Designing a minibinder against a DUF6894 domain

The binder covers a mixed surface on a DUF6894 domain-containing protein from Pseudomonadota. Hydrophobic side chains from the target's strands and helices form the middle of the patch, which is bordered by loops and by aspartates and arginines. The 93-residue starting binder lays its third helix across this surface, with further contacts from its second helix and the loop between the two.

Target sequence: MPRYFFHTQIGEDVISDPTGIELRDPDAAWEAARETIRAALRHPQDQARLMTACLVVADADGEVVLEFPFSEAVALPADGTPTRH

Starting binder sequence: MKLSKEEMYEISYNAFIIMAEEIMEKYNLSEEEKKELLEKYLEKIAKLVDSYVKSYEKKKVKSSEDLLLAISINIGILLPALAEEIEERKEKQ

Predicted starting complex, target first:
Amino acid sequence: MPRYFFHTQIGEDVISDPTGIELRDPDAAWEAARETIRAALRHPQDQARLMTACLVVADADGEVVLEFPFSEAVALPADGTPTRH
Amino acid sequence: MKLSKEEMYEISYNAFIIMAEEIMEKYNLSEEEKKELLEKYLEKIAKLVDSYVKSYEKKKVKSSEDLLLAISINIGILLPALAEEIEERKEKQ
């Protein structure tokens, strides 16, 4: 299974994921990022700080596969879900 | 604003255990399976906390609040991964 690294940028602080986690595919990585961002935004005390934050997902080769600004999660509640397949 | 290493572990472990138990309760897991999964994922959390504490001590991260947020965000990644592993195991039963 591919390994994905979930780095967090908050303002000038860059907090790197040291180990990553194995997930089936990039869609699984996207779902995990979406869920954790929404959970973090449920805490009103964190929202102002998180509006400048971004979750950057990289693969084992260091290639960025997803950049997810927390501000975009506020704008994409249900519409971020893949439609019919 | 300094966080002890022990405080970082305690906060991270307790937060993960509570949410992981809620997830596992939705599945009919044996006590042995629950223990195995918790031990596996708590080890991942320990490695995460160790790395973040080192980064803070080396002043690579300036804000302990940003560090706690990053830990919380990564715990949230591990929870869907736990659910995925449980579902994968049930498909093989």
């Amino acid at each position: 299974m591919p390994r994905y690294f979930f780095h967090t940028q908050i303002g000038e602080d860059v907090i790197s994921d040291p180990t990553g986690i194995e997930l089936r595919d990039p869609d699984a990585a996207w779902e995990a990022a979406r869920e954790t961002i929404r959970a973090a935004l449920r805490h009103p005390q964190d929202q102002a700080r998180l509006m400048t934050a971004c979750l950057v997902v990289a693969d084992a080769d260091g290639e960025v596969v997803l950049e997810f600004p927390f501000s975009e999660a506020v704008a994409l509640p249900a519409d971020g879900t893949p439609t019919r397949h | 604003m300094k966080l002890s290493k022990e405080e970082m572990y305690e906060i991270s472990y307790n937060a993960f255990i509570i949410m992981a138990e809620e997830i596992m309760e939705k599945y009919n897991l044996s006590e042995e399976e629950k223990k195995e999964l918790l031990e596996k994922y708590l080890e991942k959390i320990a490695k995460l906390v160790d790395s973040y504490v080192k980064s803070y001590e080396k002043k690579k991260v300036k804000s302990s609040e940003d560090l706690l947020l990053a830990i919380s965000i990564n715990i949230g990644i591990l929870l869907p991964a736990l659910a995925e592993e449980i579902e994968e195991r049930k498909e093989k039963q």

Every structure and every verdict on binding here comes from computation, not measurement. All mutations are in the binder, and each mutant is built on and compared with the baseline, the best design up to that point.

Mutant 1. With leucine in place of Glu65, glycine in place of Asp66 and phenylalanine in place of Leu67, predicted affinity decreases. Both acidic residues, near the start of the third helix, form salt bridges with target Arg49 in the baseline, while Leu67 only grazes target Ile15. The mutant cannot be placed reliably on the target. Losing the charge pairs may matter, as may putting flexible glycine in a helix.

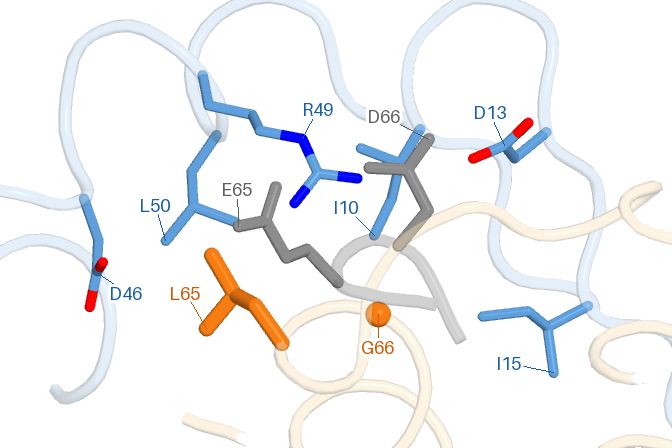
Glycine in place of Asp66 and leucine in place of Glu65 near target Ile10, Asp13 and Arg49, with old side chains gray, new ones orange and target residues blue. These views use one predicted model apiece and draw its polar contacts as dashes; the text follows the consensus of the predictions, so the two can differ.

Mutant 2. The predicted effect of glutamate in place of Lys26, leucine in place of Tyr52 and isoleucine in place of Val61 is strongly detrimental. Tyr52 in the second helix and Val61 in the loop both rest against target Ile15, whereas Lys26 in the first helix has no lasting target contact. Losing the aromatic ring is a possible cause, but the modelled complex is too uncertain to tell.

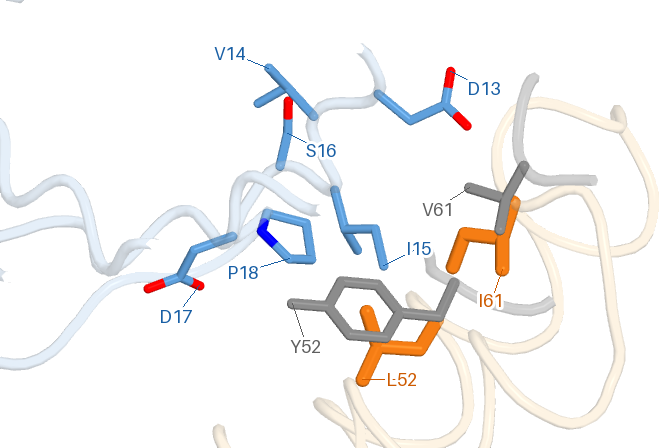
Leucine in place of Tyr52 and isoleucine in place of Val61, with target Asp13, Ile15 and Pro18.

Mutant 3. For phenylalanine in place of Ile73, threonine in place of Ile77 and lysine in place of Pro80, computed affinity is lower. This stretch of the third helix covers the middle of the patch: Ile73 meets target Phe70, Ile77 meets target Phe6, Ala32 and Thr36, and Pro80 meets target Ala32. No dependable binding mode emerges, perhaps because added bulk and polarity disturb a close hydrophobic fit.

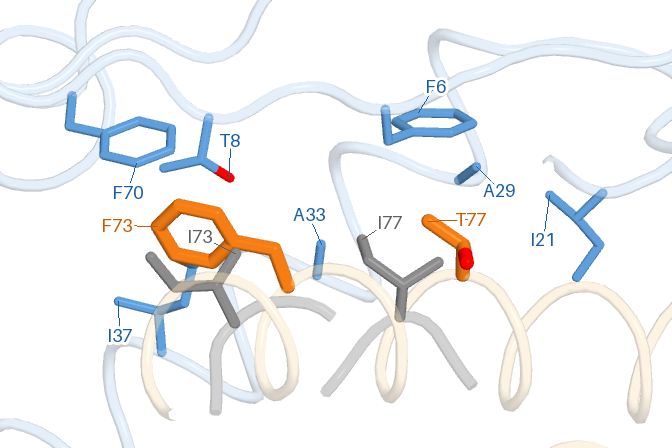
Phenylalanine in place of Ile73 and threonine in place of Ile77, with target Phe6, Ile21 and Phe70.

Mutant 4. The binder with aspartate in place of Ile77 is predicted to grip the target far less tightly. Its position on the target becomes uncertain after this one mutation. Isoleucine lies against target Phe6, Ala32 and Thr36, and a carboxylate there would probably have to shed its water without finding a positive partner.

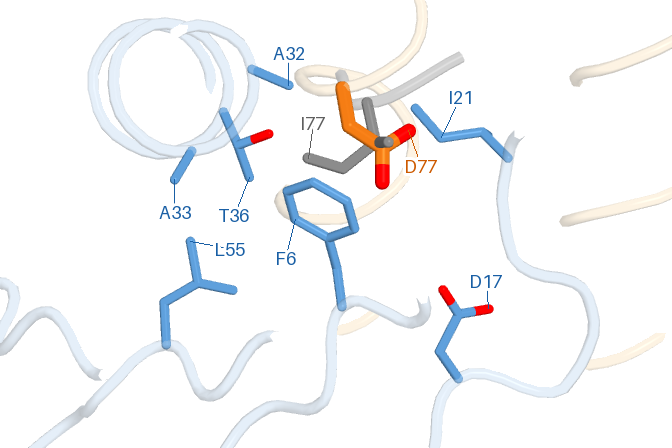
Aspartate in place of Ile77, with target Phe6, Ala32 and Thr36.

Mutant 5. Arginine in place of Leu69 brings essentially no change in predicted affinity. Leucine, in the third helix, touches target Ile10, Asp46 and Arg49. Arginine forms a salt bridge with target Asp46 and reaches Leu50, but it sits near the like-charged target Arg49, which loses its bridge to binder Glu65. Gains and losses appear to cancel, and the starting design remains the baseline.

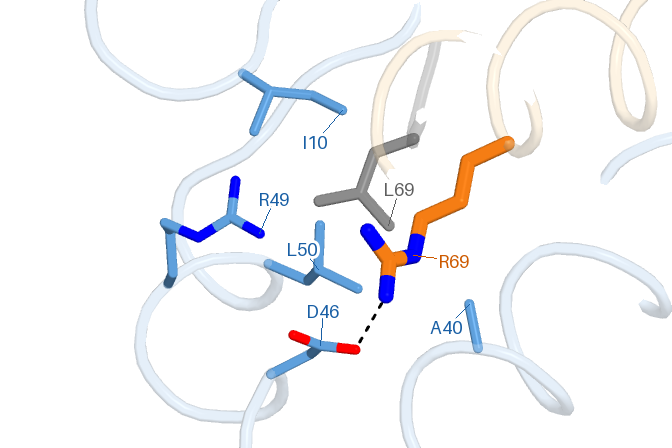
Arginine in place of Leu69, with target Asp46, Arg49 and Leu50.

Mutant 6. With glutamine in place of Lys44, phenylalanine in place of Tyr52 and glutamine in place of Pro80, predicted affinity increases. Phe52 extends tyrosine's contact with target Ile15 along Ser16, Asp17 and Pro18. Gln80 keeps target Ala32, adds Glu35 and, unlike proline, can donate a helical backbone hydrogen bond. Gln44, in the second helix, only brushes target Ile21, which lysine lay against. The credit cannot be divided, and all three mutations enter the baseline.

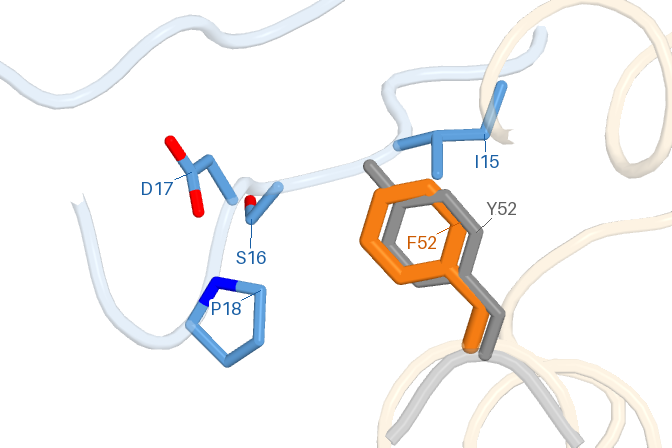
Phenylalanine in place of Tyr52, with target Ile15, Ser16, Asp17 and Pro18.

Mutant 7. The predicted effect of glycine in place of Ser63 and phenylalanine in place of both Ile73 and Ile77 is strongly detrimental. In the baseline, Ser63 makes a backbone hydrogen bond with target Asp13, and the isoleucines fit against target Phe6, Thr36 and Phe70. The mutant yields no trustworthy complex. The rings may be too large for the site, and glycine may also loosen the binder's loop.

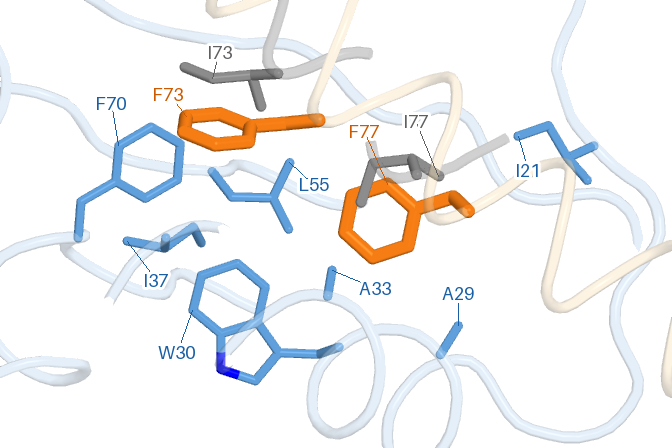
Phenylalanine in place of Ile73 and Ile77, with target Ile21, Ala33, Leu55 and Phe70.

Mutant 8. For asparagine in place of Asp66, methionine in place of Ser72 and histidine in place of Glu84, computed affinity is higher. Asp66 pairs with target Arg49 but lies close to the equally negative target Asp13. Neutral asparagine hydrogen-bonds to both and to the backbone of target Ile10, plausibly relieving the repulsion. Further along the third helix, Met72 has no stable target contact, and His84 trades a faint contact with target Arg24 for one with Leu23. The three are carried forward as a set.

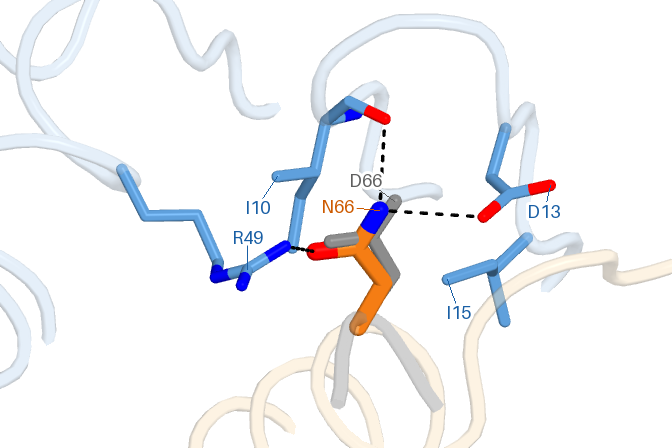
Asparagine in place of Asp66, with target Ile10, Asp13 and Arg49.

Mutant 9. The binder with tryptophan in place of both Glu65 and Asn66, and leucine in place of Ile73, is predicted to grip the target less tightly. Trp65 touches target His43 instead of Arg49, Trp66 spreads over target Ile10, Asp46, Arg49 and Leu50, and Leu73 leaves target Phe70 for other neighbors. The hydrogen bonds of Asn66 disappear, as does the one between binder Ser63 and target Asp13. Broader contact apparently fails to replace them.

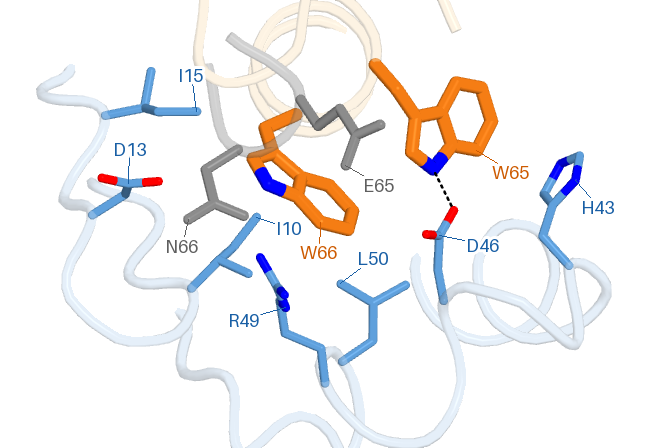
Tryptophan in place of Asn66 and Glu65, with target Asp13, His43, Asp46 and Arg49.

Mutant 10. Tyrosine in place of Asn66, isoleucine in place of Leu69 and leucine in place of Ile73 bring a large predicted loss of affinity. Tyr66 touches the same target residues as asparagine but makes none of its hydrogen bonds. Ile69 no longer reaches target Asp46 or Leu50, while Leu73 keeps target Phe70. Binder Val61 and Ser63 again let go of target Asp13, suggesting that bulk at position 66 may unsettle the neighboring loop.

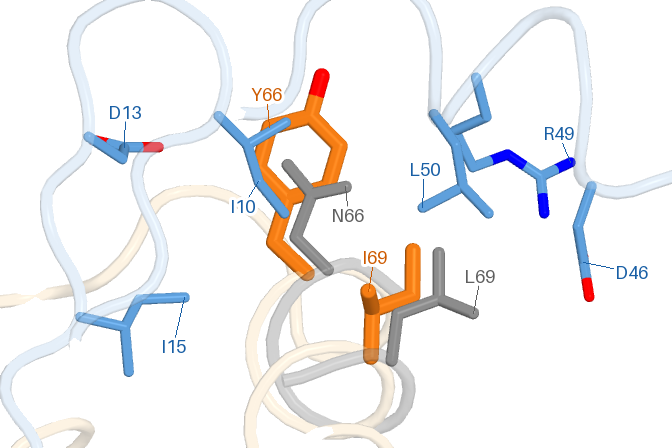
Tyrosine in place of Asn66 and isoleucine in place of Leu69, with target Ile10, Asp13, Arg49 and Leu50.

Mutant 11. With leucine in place of Glu88, predicted affinity increases. Late in the third helix, a salt bridge with target Arg24 gives way to a nonpolar contact with target Met1. Elsewhere, binder Gln44 gains a hydrogen bond to target Thr19 and binder Leu48 regains target Pro18, though some other contacts lapse. An exposed charge pair may be worth less here than the new packing. Leu88 joins the baseline.

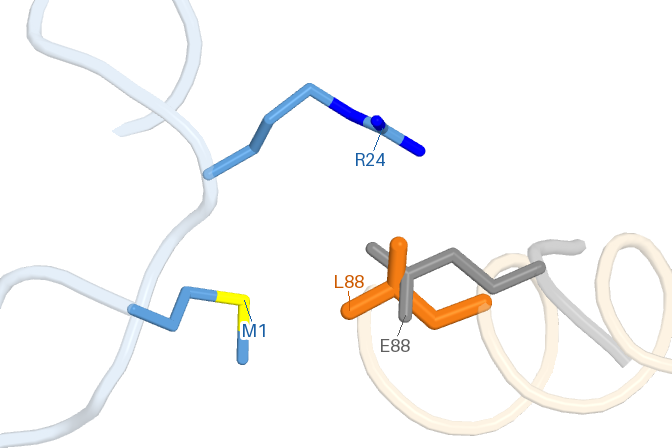
Leucine in place of Glu88, with target Met1 and Arg24.

Mutant 12. The predicted effect of valine in place of Leu48, glutamate in place of Lys62 and aspartate in place of Ala81 is detrimental. The shorter Val48 touches target Thr19 instead of Pro18. In the loop, Glu62 keeps the backbone hydrogen bond with target Asp13 but brings negative charge near target Glu12. Asp81 sets a carboxylate against target Ile21, where alanine offered a methyl group. Any of these could contribute.

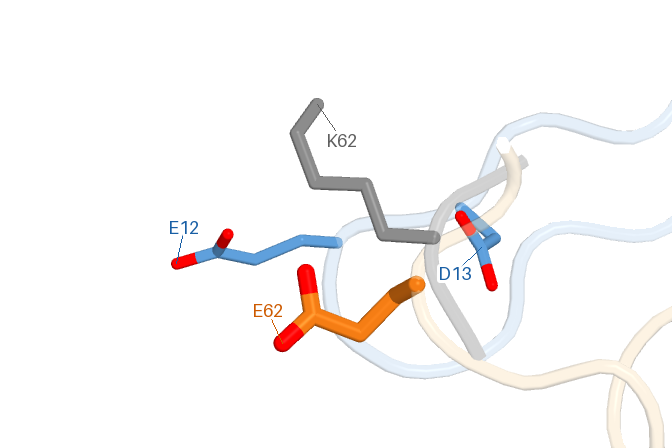
Glutamate in place of Lys62, with target Glu12 and Asp13.

Mutant 13. For phenylalanine in place of Leu69, computed affinity is lower. The ring keeps target Arg49 and Leu50, gives up Asp46, and adds Thr8, Ile10, Ala53 and Phe70. However, binder Asn66 loses its hydrogen bond to the backbone of target Ile10, and binder Gln44 loses its bond to target Thr19. The rigid ring seems to gain its contacts at the expense of others, which flexible arginine could better offset.

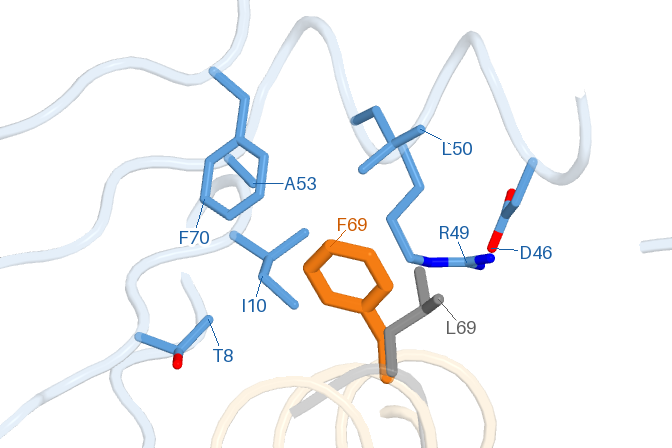
Phenylalanine in place of Leu69, with target Thr8, Ile10, Leu50 and Phe70.

Mutant 14. The binder with threonine in place of Gln80 is predicted to grip the target far less tightly. Threonine still touches target Ala32 but falls short of Glu35. One turn away, binder His84 loses a hydrogen bond that it makes, in the current baseline, to the backbone of target Arg24. A short, branched residue may seat this helix less well, although the contacts only partly explain so large a drop.

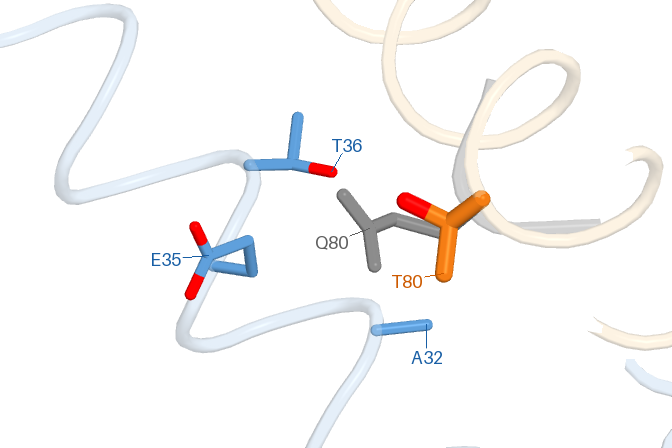
Threonine in place of Gln80, with target Ala32, Glu35 and Thr36.

Mutant 15. Isoleucine in place of Val61 brings essentially no change in predicted affinity. Both side chains lie against target Asp13 and Ile15, so the extra carbon finds no new partner. This tolerance suggests that the loss in mutant 2 arose from its other mutations. The baseline keeps valine.

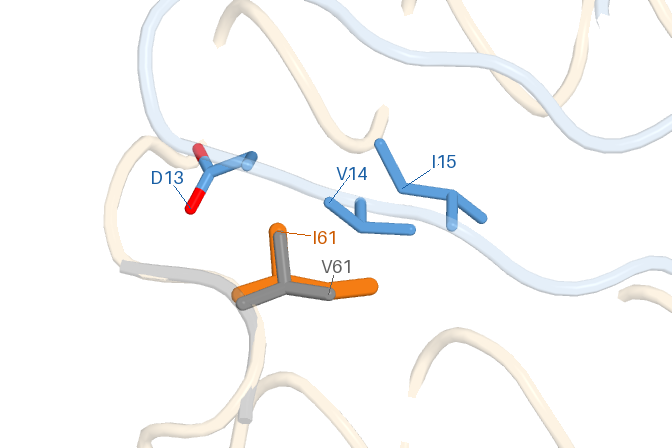
Isoleucine in place of Val61, with target Asp13, Val14 and Ile15.

Mutant 16. With isoleucine in place of Val61, valine in place of Ile77 and asparagine in place of Leu78, predicted affinity increases. Ile61 keeps the same partners, Val77 retains isoleucine's contacts with target Phe6, Ile21 and Thr36, and Asn78 skims target Ile21 as leucine did. Binder Gln44 gains a hydrogen bond to the backbone of target Gly20. Since Ile61 alone is neutral, the benefit probably involves position 77 or 78, though the local contacts do not show how. All three mutations enter the baseline.

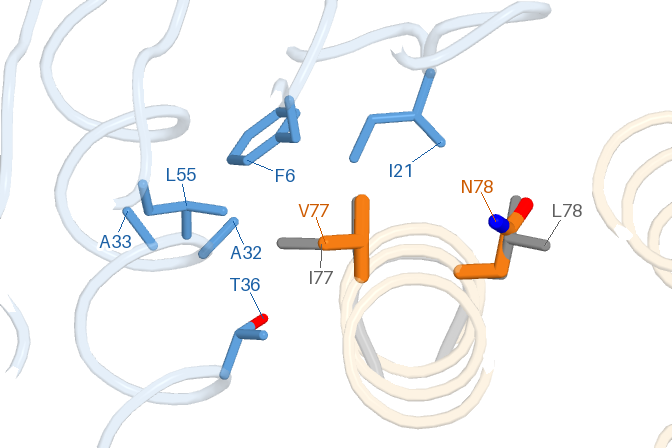
Valine in place of Ile77 and asparagine in place of Leu78, with target Phe6, Ile21 and Thr36.

Mutant 17. The predicted effect of glutamate in place of His84 is strongly detrimental. Histidine now nestles among target Met1, Leu23 and Arg24 and hydrogen-bonds to the Arg24 backbone. Glutamate, the original residue, forms a salt bridge with that arginine but loses the backbone bond and the Met1 contact, while binder Gln44 slips off target Thr19. The ring's fit and backbone bond appear to count for more than charge pairing.

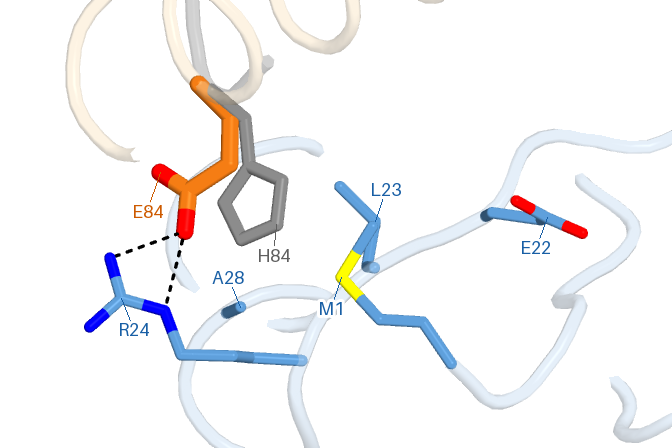
Glutamate in place of His84, with target Met1, Leu23 and Arg24.

Mutant 18. For leucine in place of Gln44 and alanine in place of both Asn74 and Glu91, computed affinity is lower. Leucine cannot make glutamine's hydrogen bonds to target Thr19 and the Gly20 backbone. In the third helix, the alanines give up the light contacts of Asn74 with target Phe6, Thr8 and Asp17 and the salt bridge of Glu91 with target Arg24. The lost polar links probably explain the decline, in unknown shares.

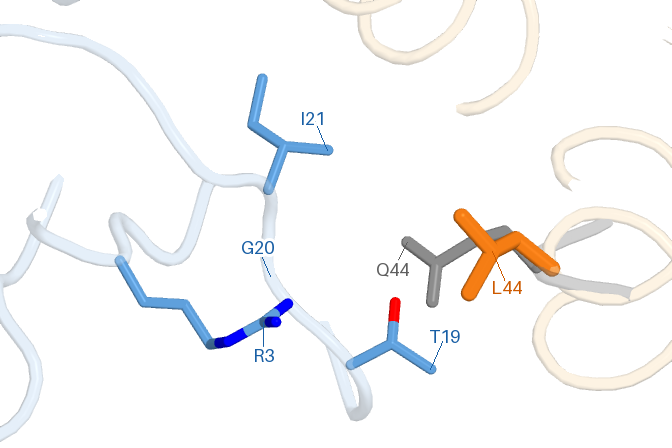
Leucine in place of Gln44, with target Thr19, Gly20 and Ile21.

The best design overall is mutant 16, which also carries the mutations of mutants 6, 8 and 11. It is predicted to bind far better than the starting design, and its interface is modelled with confidence.

Final binder sequence: MKLSKEEMYEISYNAFIIMAEEIMEKYNLSEEEKKELLEKYLEQIAKLVDSFVKSYEKKKIKSSENLLLAIMINIGVNLQALAHEIELRKEKQ

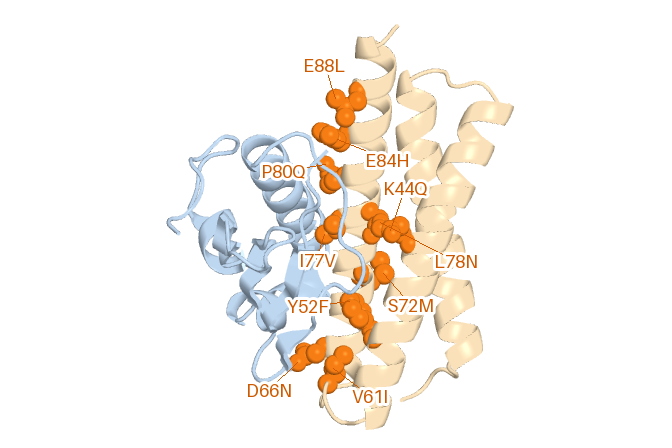
The whole final complex, with the target pale blue, the binder pale orange and the side chains that differ from the start as orange spheres.

At the center of this target, the predictions favor modest aliphatic side chains on the binder's third helix: Ile73 against target Phe70, and valine or isoleucine at position 77 against target Phe6, Ile21 and Thr36. Leu69 suits the region around target Leu50, where arginine is tolerated. Binder Phe52 and valine or isoleucine at position 61 cover target Ile15, while binder Leu48 meets target Pro18.

Around the rim, the predictions favor side chains that hydrogen-bond without a full charge: binder Asn66 between target Asp13 and Arg49, binder Gln44 at target Thr19 and Gly20, and binder His84 at the backbone of target Arg24. They also favor the reach of binder Gln80 toward target Glu35 and a nonpolar Leu88 beside target Met1. The final design retains its loop's backbone bonds to target Asp13 and the salt bridge from binder Glu91 to target Arg24.

The clearest binder mutations to avoid, as computed, are aspartate at 77, phenylalanine at 69, threonine at 80 and glutamate at 84. Aromatic rings at 66, 73 or 77 and acidic residues at 62 or 81 are also suspect, though they appear only alongside other mutations. On this surface, an added salt bridge or a broader contact is not expected to help if it displaces well-placed hydrogen bonds and packing.